# Fitting a minibinder to a helical patch on a GntR family regulator

The site on this bacterial GntR family transcriptional regulator poses a problem of mixed chemistry. Aromatic and aliphatic side chains share a helical surface with glutamates and lysines, so a binder has to cover nonpolar groups while leaving nearby charges either paired or in water.

Target sequence: MSHDNYSLSARVYNHIRDGILAGTFAKGDELKEKNIGDELGVSRTPVREALRQLELEGLVSIIPNKGAFVEGVSTDDIRDIYEIRALLEGLCARWAATRISDELMAAMEENIYLTEFHEKKGNAKKLLELDNRFHELLYEAGGSKELMRVLKDYHEYVGRVRKVTLGETKRAKNSTHEHKQICEAIKNHDALLAEKCAREHINNSKENMEHLGWENLIK

Starting binder sequence: MTLEERKRRAERAISRVTGNEGLKNFFAEELRRAEASGDDANFSNTIDVVVEVAERFERAQRAN

Folding the sequences together gives this model.
């Protein structure tokens, strides 16, 4: 898989986007072209280009004669993304059950045991890393570049929300169990069960977020 | 059981992880790091988790 173009505009875009998604750029913050340019060692042109791309994606608002401001992630968008993820991760798991290589299967199984270890140790930071890895393995195992691209984008977009939910002990334990069920169904080549388990896993995450309050998850 | 006896149990459980060298090395490293930290409570907890997870891996290997 080739990397994205590393133009100055792309580097500025990634810097700002990552800050918005992580919450280090808070909703309402002004994004001053000069300050960003000085910080990153670039002129205002690539910064302006990056801000326009972020505006197209809804993460930033550019208000004529006033400046650019962080919009952040929308609770409505996250809710919709989880509905879509449930269906597409289900499809991905269904395809993985018939397509997975021995190497990816072994990596997925290893991920399950590492996840169980860190879940029992209460290491939320490692659980987030292992969750990211589990989904990367699943998306690769699905065998479709387009599906993988879409799912990776959604998974990154909701990363802050996932960090909060995986920090909750009860949800982390249930998520670990759900990953085991998906992995086992794929190993047994049970495509319909794999699809059901993956869909239920995402729906369980969505239900957990509803109990915690969507607004509390993106502050 | 003494901490030393429990450590030996963890080492034996790790030695039986033969179907996945990555996991074997991971468990061994975590046990070593926990002992080196000097935090006996964390070391004791790490021993228990290593034994539980490594033995479950071994049982799953035998069932296949």
């Amino acid at each position: 898989m080739s990397h994205d173009n590393y133009s100055l505009s792309a580097r500025v875009y990634n810097h700002i986007r990552d800050g918005i998604l992580a919450g280090t750029f808070a909703k309402g913050d002004e994004l001053k072209e000069k300050n960003i340019g000085d910080e990153l060692g670039v002129s205002r042109t690539p910064v302006r280009e990056a801000l326009r791309q972020l505006e197209l994606e809804g993460l930033v608002s550019i208000i004529p004669n006033k400046g650019a401001f962080v919009e952040g992630v929308s609770t409505d968008d996250i809710r919709d993304i989880y509905e879509i993820r449930a269906l597409l991760e289900g499809l991905c798991a269904r395809w993985a059950a018939t397509r997975i290589s021995d190497e990816l299967m072994a990596a997925m199984e290893e991920n399950i045991y590492l996840t169980e270890f860190h879940e029992k140790k209460g290491n939320a930071k490692k659980l987030l890393e292992l969750d990211n890895r589990f989904h990367e393995l699943l998306y690769e195992a699905g065998g479709s570049k387009e599906l993988m691209r879409v799912l990776k984008d959604y998974h990154e977009y909701v990363g802050r929300v996932r960090k909060v939910t995986l920090g909750e002990t009860k949800r982390a334990k249930n998520s670990t169990h759900e990953h085991k069920q998906i992995c086992e169904a794929i190993k047994n080549h049970d495509a319909l069960l794999a699809e059901k388990c993956a869909r239920e896993h995402i729906n369980n995450s969505k239900e957990n977020m509803e109990h915690l309050g969507w607004e509390n998850l993106i502050k | 059981m003494t901490l030393e006896e429990r450590k030996r149990r963890a080492e034996r459980a790790i030695s039986r992880v033969t179907g996945n060298e990555g996991l074997k090395n991971f468990f061994a490293e975590e046990l070593r790091r926990a002992e080196a930290s000097g935090d006996d409570a964390n070391f004791s907890n790490t021993i228990d988790v290593v034994v539980e997870v490594a033995e479950r891996f071994e049982r799953a290997q035998r069932a296949n």

All structures and outcomes described here were predicted by a model, and none was measured in an experiment. Each design was made from the working design, the best one up to that point, and compared with it. Changes were always in the 64-residue binder, and residues numbered above 100 belong to the target.

## Design 1: V50I

V50I was predicted to boost binding, and it entered the working design. In the binder's third helix, both valine and isoleucine lay against target F117. The extra carbon may have filled the space beside that ring more snugly, although binder L23 lost its contact with target L114.

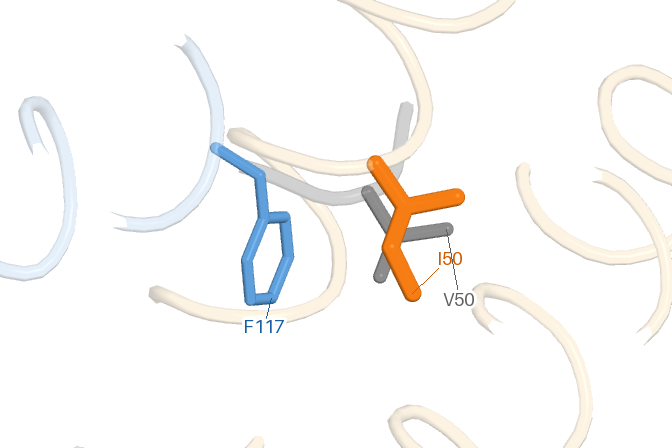
V50I is shown beside target F117, with the old side chain gray, the new one orange and target residues blue. Here and below, any dashes link polar atoms that lie close in one sampled model; the text goes by what most predictions agree on, which may be fewer bonds.

## Design 2: F57M

With F57M, predicted binding was weaker. Methionine still touched target Y113 from the third helix, but a flexible chain probably matched the tyrosine less well than a flat ring had. Elsewhere, binder L23 regained target L114, while binder V53 lost target K120.

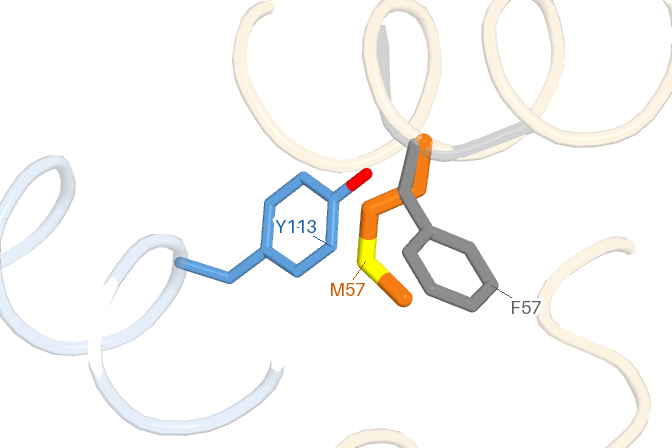
F57M is shown with target Y113.

## Design 3: R56H

R56H was expected to hurt considerably. In the third helix, arginine had rested against target E116 and formed a salt bridge with it, despite the nearby positive charges of target K120 and K180. Histidine is shorter and mostly neutral, so it probably could not preserve that pairing. The variant had no reliable placement on the target.

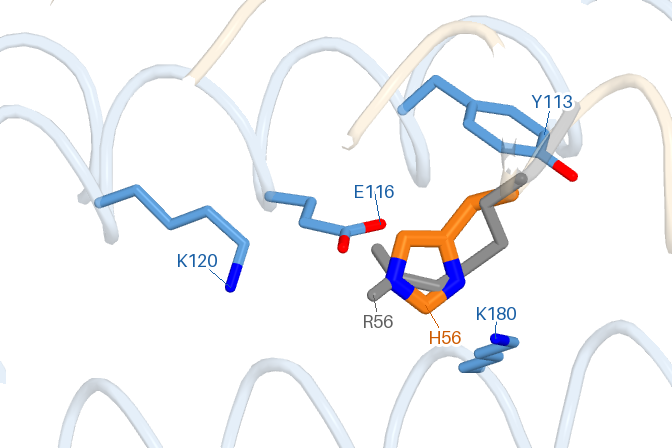
R56H is overlaid on the earlier pose, with target Y113, E116, K120 and K180.

## Design 4: F57V

The change F57V was predicted to diminish binding. Valine kept a contact with target Y113, and binder L23 picked up target E110 and L114, but binder V53 again lost target K120. Taken with the methionine result, this suggested that Y113 was better served by a broad aromatic partner than by nonpolar contact alone.

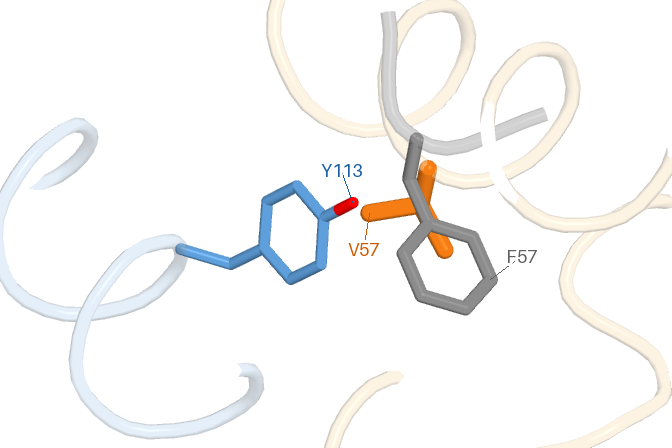
F57V appears next to target Y113.

## Design 5: N20L

Predicted binding was much weaker with N20L. This loop asparagine had only grazed target A106 and E110, and the leucine variant could not be positioned with any certainty. Such light contacts did not explain the loss, though the loop may have depended on asparagine's polar amide or its tolerance of unusual backbone angles.

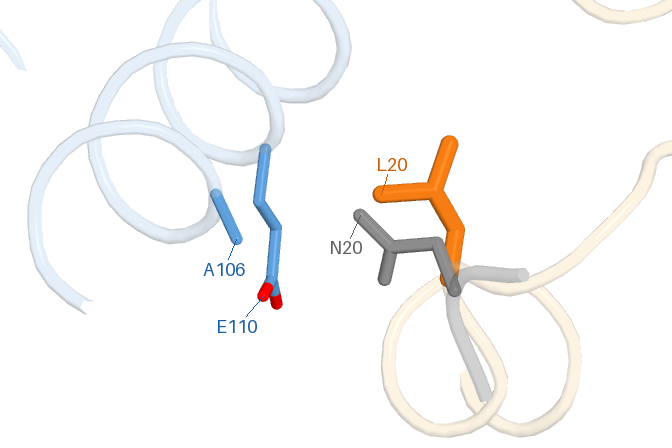
N20L is overlaid on the earlier pose near target A106 and E110.

## Design 6: F27I

F27I was predicted to diminish binding sharply. The phenylalanine, in the binder's second helix, had leaned on target F117, and its replacement left the binding arrangement unresolved. Isoleucine is also hydrophobic, so the ring's shape or reach was the more likely requirement.

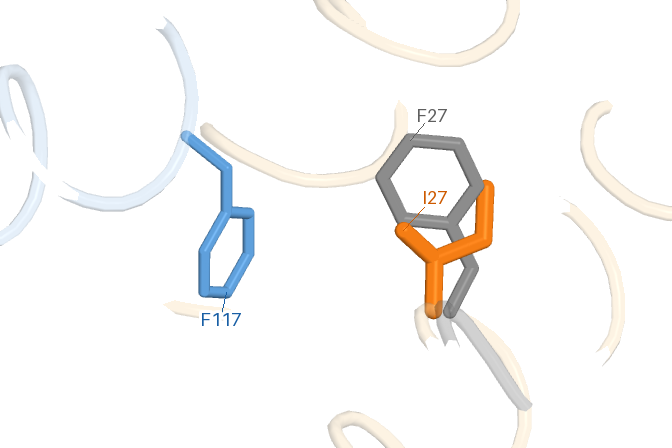
F27I is superimposed on the earlier pose beside target F117.

## Design 7: R56L

R56L made predicted binding far weaker, and no dependable complex emerged. Leucine could mimic the nonpolar stem of arginine but offered no charge to target E116. As with histidine, the simplest inference was that the salt bridge mattered.

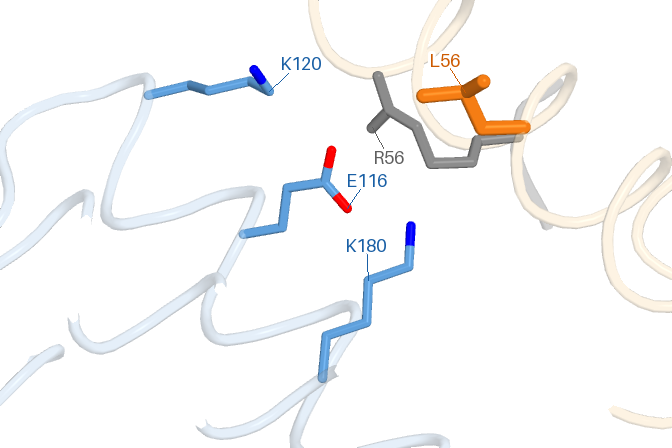
R56L is overlaid on the earlier pose, with target E116, K120 and K180.

## Design 8: L23M/N64W

Together, L23M/N64W were expected to hurt. In the second helix, leucine had contacted target Y113, whereas methionine met target E110 and L114. At the binder's C-terminus, tryptophan settled against target K187, which asparagine had scarcely reached. New contacts thus did not ensure a better design, and neither change could be blamed individually.

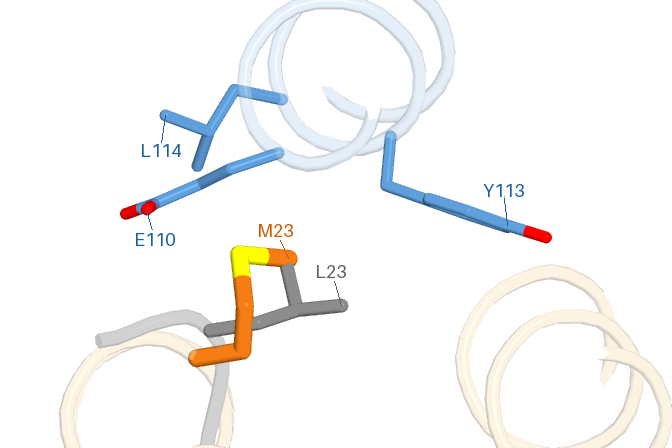
L23M is shown among target E110, Y113 and L114.

## Design 9: E30D

E30D was predicted to diminish binding greatly. Like glutamate, the shorter aspartate touched target F117 from the second helix, and it added a salt bridge to target K121. Binder N20 gained a hydrogen bond to the backbone of target A106, and binder L23 regained target L114. However, binder N45 lost its hydrogen bond to K121. Aspartate may have disturbed the polar network around that lysine, though the contacts did not clearly account for so large a loss.

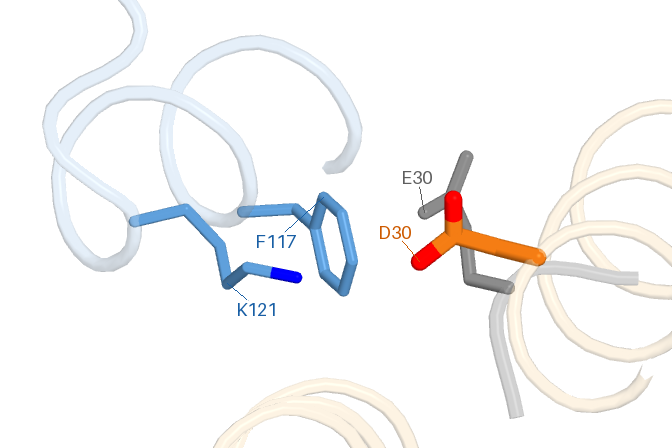
E30D is shown with target F117 and K121.

## Design 10: A60L

A60L was expected to hurt badly. Alanine, late in the third helix, had just brushed target Y113, and the leucine variant found no trustworthy fit. There may have been too little room for a larger side chain.

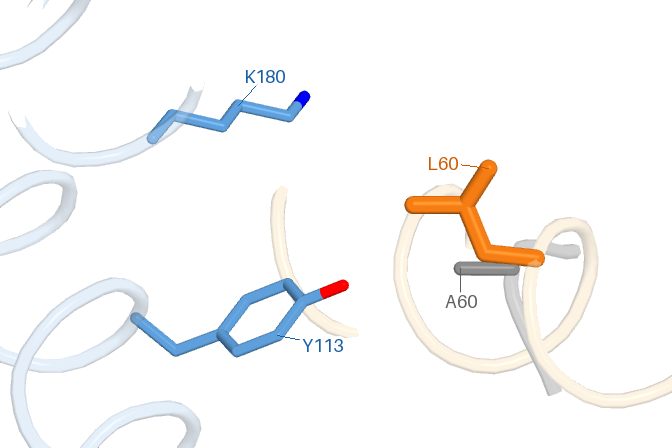
A60L is superimposed on the earlier pose near target Y113 and K180.

## Design 11: F27V

With F27V, predicted binding was far weaker. The binder adopted a different pose, in which valine made no consistent contact with the target, whereas phenylalanine had met F117. Two smaller, branched replacements now suggested that this position needed its ring.

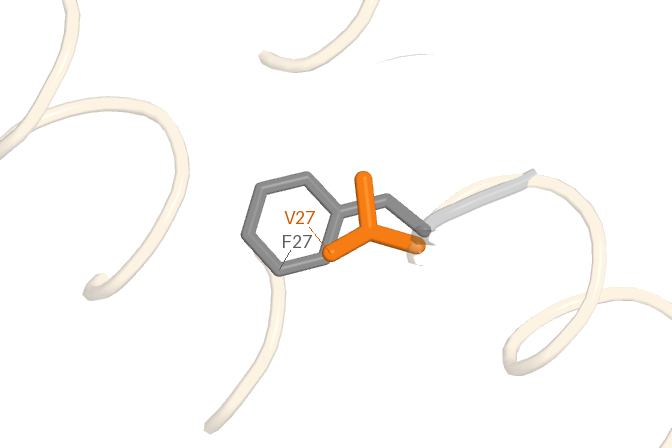
F27V is shown with the old binder laid onto the new pose and no target residue close enough to draw.

## Design 12: F26I

F26I was predicted to diminish binding substantially. From the second helix, phenylalanine had spanned target L114, F117 and H118. With isoleucine the binder's placement was uncertain, leaving open whether the trouble lay in losing those contacts or in introducing a side chain branched close to the backbone.

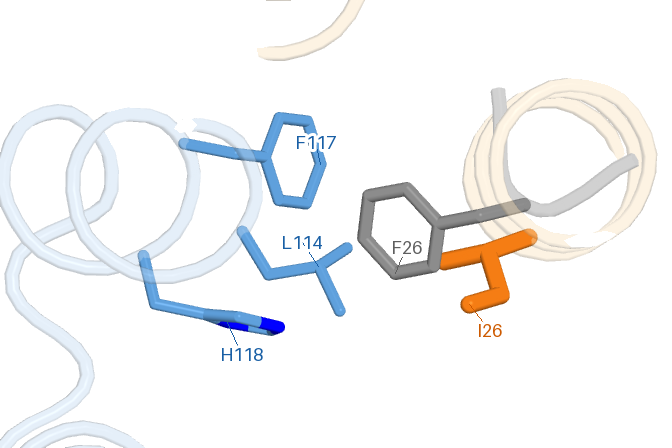
F26I appears with target L114, F117 and H118.

## Design 13: F26W/V53L

Predicted binding was stronger with F26W/V53L, and both changes joined V50I in the working design. Tryptophan kept the contacts with target L114, F117 and H118. In the third helix, leucine retained target Y113 and E116 but exchanged K120 for F117, plausibly a better partner for a nonpolar side chain.

Hydrogen bonds also appeared between binder N20 and the backbone of target A106, and between the backbone of binder F57 and target Y113. Binder V49 lost its packing against target K121, as did binder E52 against target K120. The gain could not be assigned to either change alone.

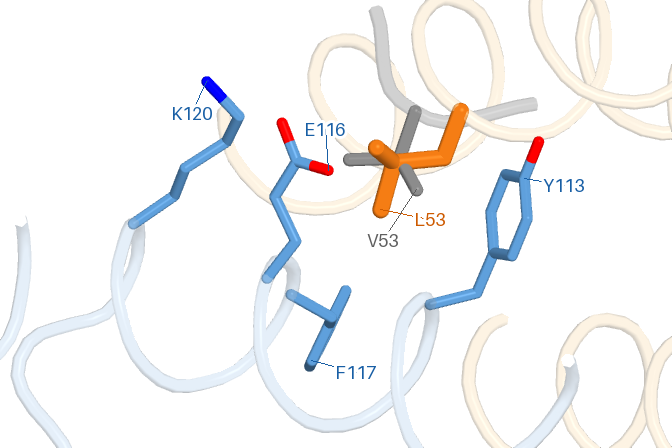
V53L is shown among target Y113, E116, F117 and K120.

## Design 14: N20W/G22Y

The pair N20W/G22Y was expected to hurt severely. Tryptophan removed the loop amide that had bonded to the backbone of target A106, while tyrosine replaced a second-helix glycine lying at the edge of target E110. No convincing bound arrangement remained. Two large rings may have crowded this corner, but their effects could not be separated.

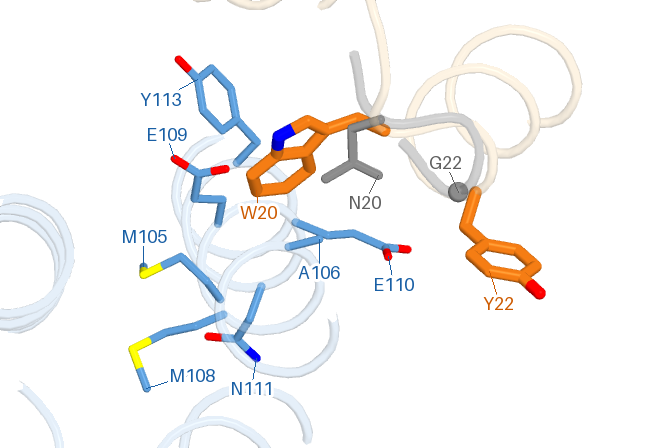
N20W/G22Y is overlaid on the earlier pose, with target residues including A106, E109, E110 and Y113.

## Design 15: W26G

W26G was predicted to boost binding and was carried into the working design. Tryptophan had covered target L114, F117 and H118, whereas glycine hardly reached L114. Its neighbours took up contacts instead: binder L23 met target L114, and binder F27 met target Y113 and L114. The hydrogen bond from the backbone of binder F57 to Y113 disappeared.

Removing bulk may have let the second helix settle more favorably. A ring at position 26 was evidently dispensable here, so the earlier isoleucine result may have reflected an awkward shape, or the absence of binder L53 in that design.

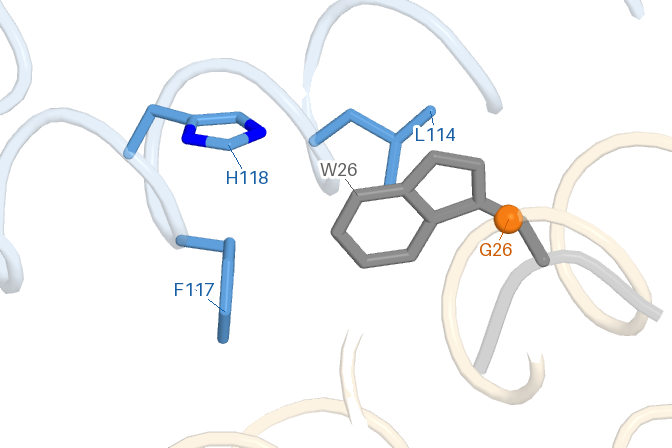
W26G is shown with target L114, F117 and H118.

## Design 16: E30V/R56A

E30V/R56A left predicted binding much weaker. Glutamate had lain against target F117 and hydrogen-bonded to target H118, while arginine had paired with target E116. Neither new side chain could supply those polar interactions, and the complex could not be modelled reliably. The earlier replacements of R56 suggested that its loss might have sufficed, but the share due to E30V was unknown.

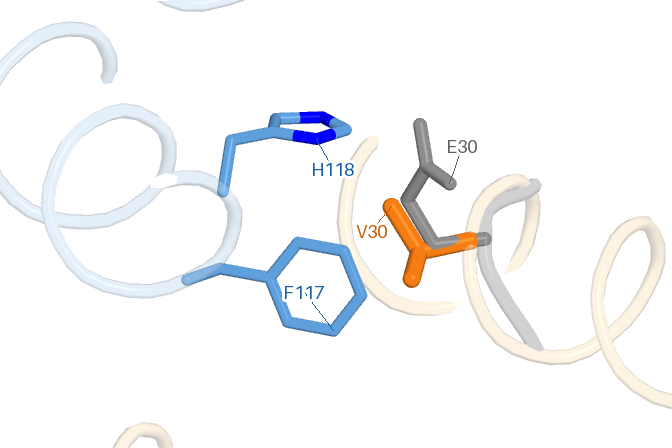
E30V is superimposed on the earlier pose beside target F117 and H118.

## The resulting binder

Design 15 was the best overall. It carried F26G/V50I/V53L relative to the start, and its predicted binding was far stronger, with a well-defined modelled interface.

Final binder sequence: MTLEERKRRAERAISRVTGNEGLKNGFAEELRRAEASGDDANFSNTIDVIVELAERFERAQRAN

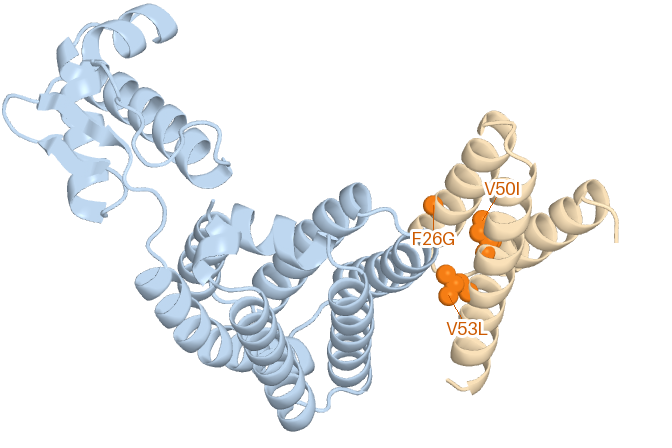
The whole final complex is shown with the target pale blue, the binder pale orange and the side chains that differ from the start as orange spheres.

## What this target wants from a binder

The predictions favored nonpolar cover for target Y113, L114 and F117. Binder L23 and aromatic F27 covered the first two, and aromatic F57 also met Y113. Aliphatic V49, I50 and L53 gathered around F117, with isoleucine preferred to valine at position 50. With L53 present, glycine was preferred to tryptophan at position 26.

Around that core, the favored design supplied polar partners: a long, positive R56 for target E116, a glutamate at position 30 for target H118, and N20 for the backbone of target A106. Binder N42, N45 and T46 hydrogen-bonded to target K121, although those positions were never varied.

The predictions argued against replacing the rings at binder positions 27 and 57, removing the charge at 56, shortening E30, placing isoleucine at 26, or adding hydrophobic bulk at 20 or 60.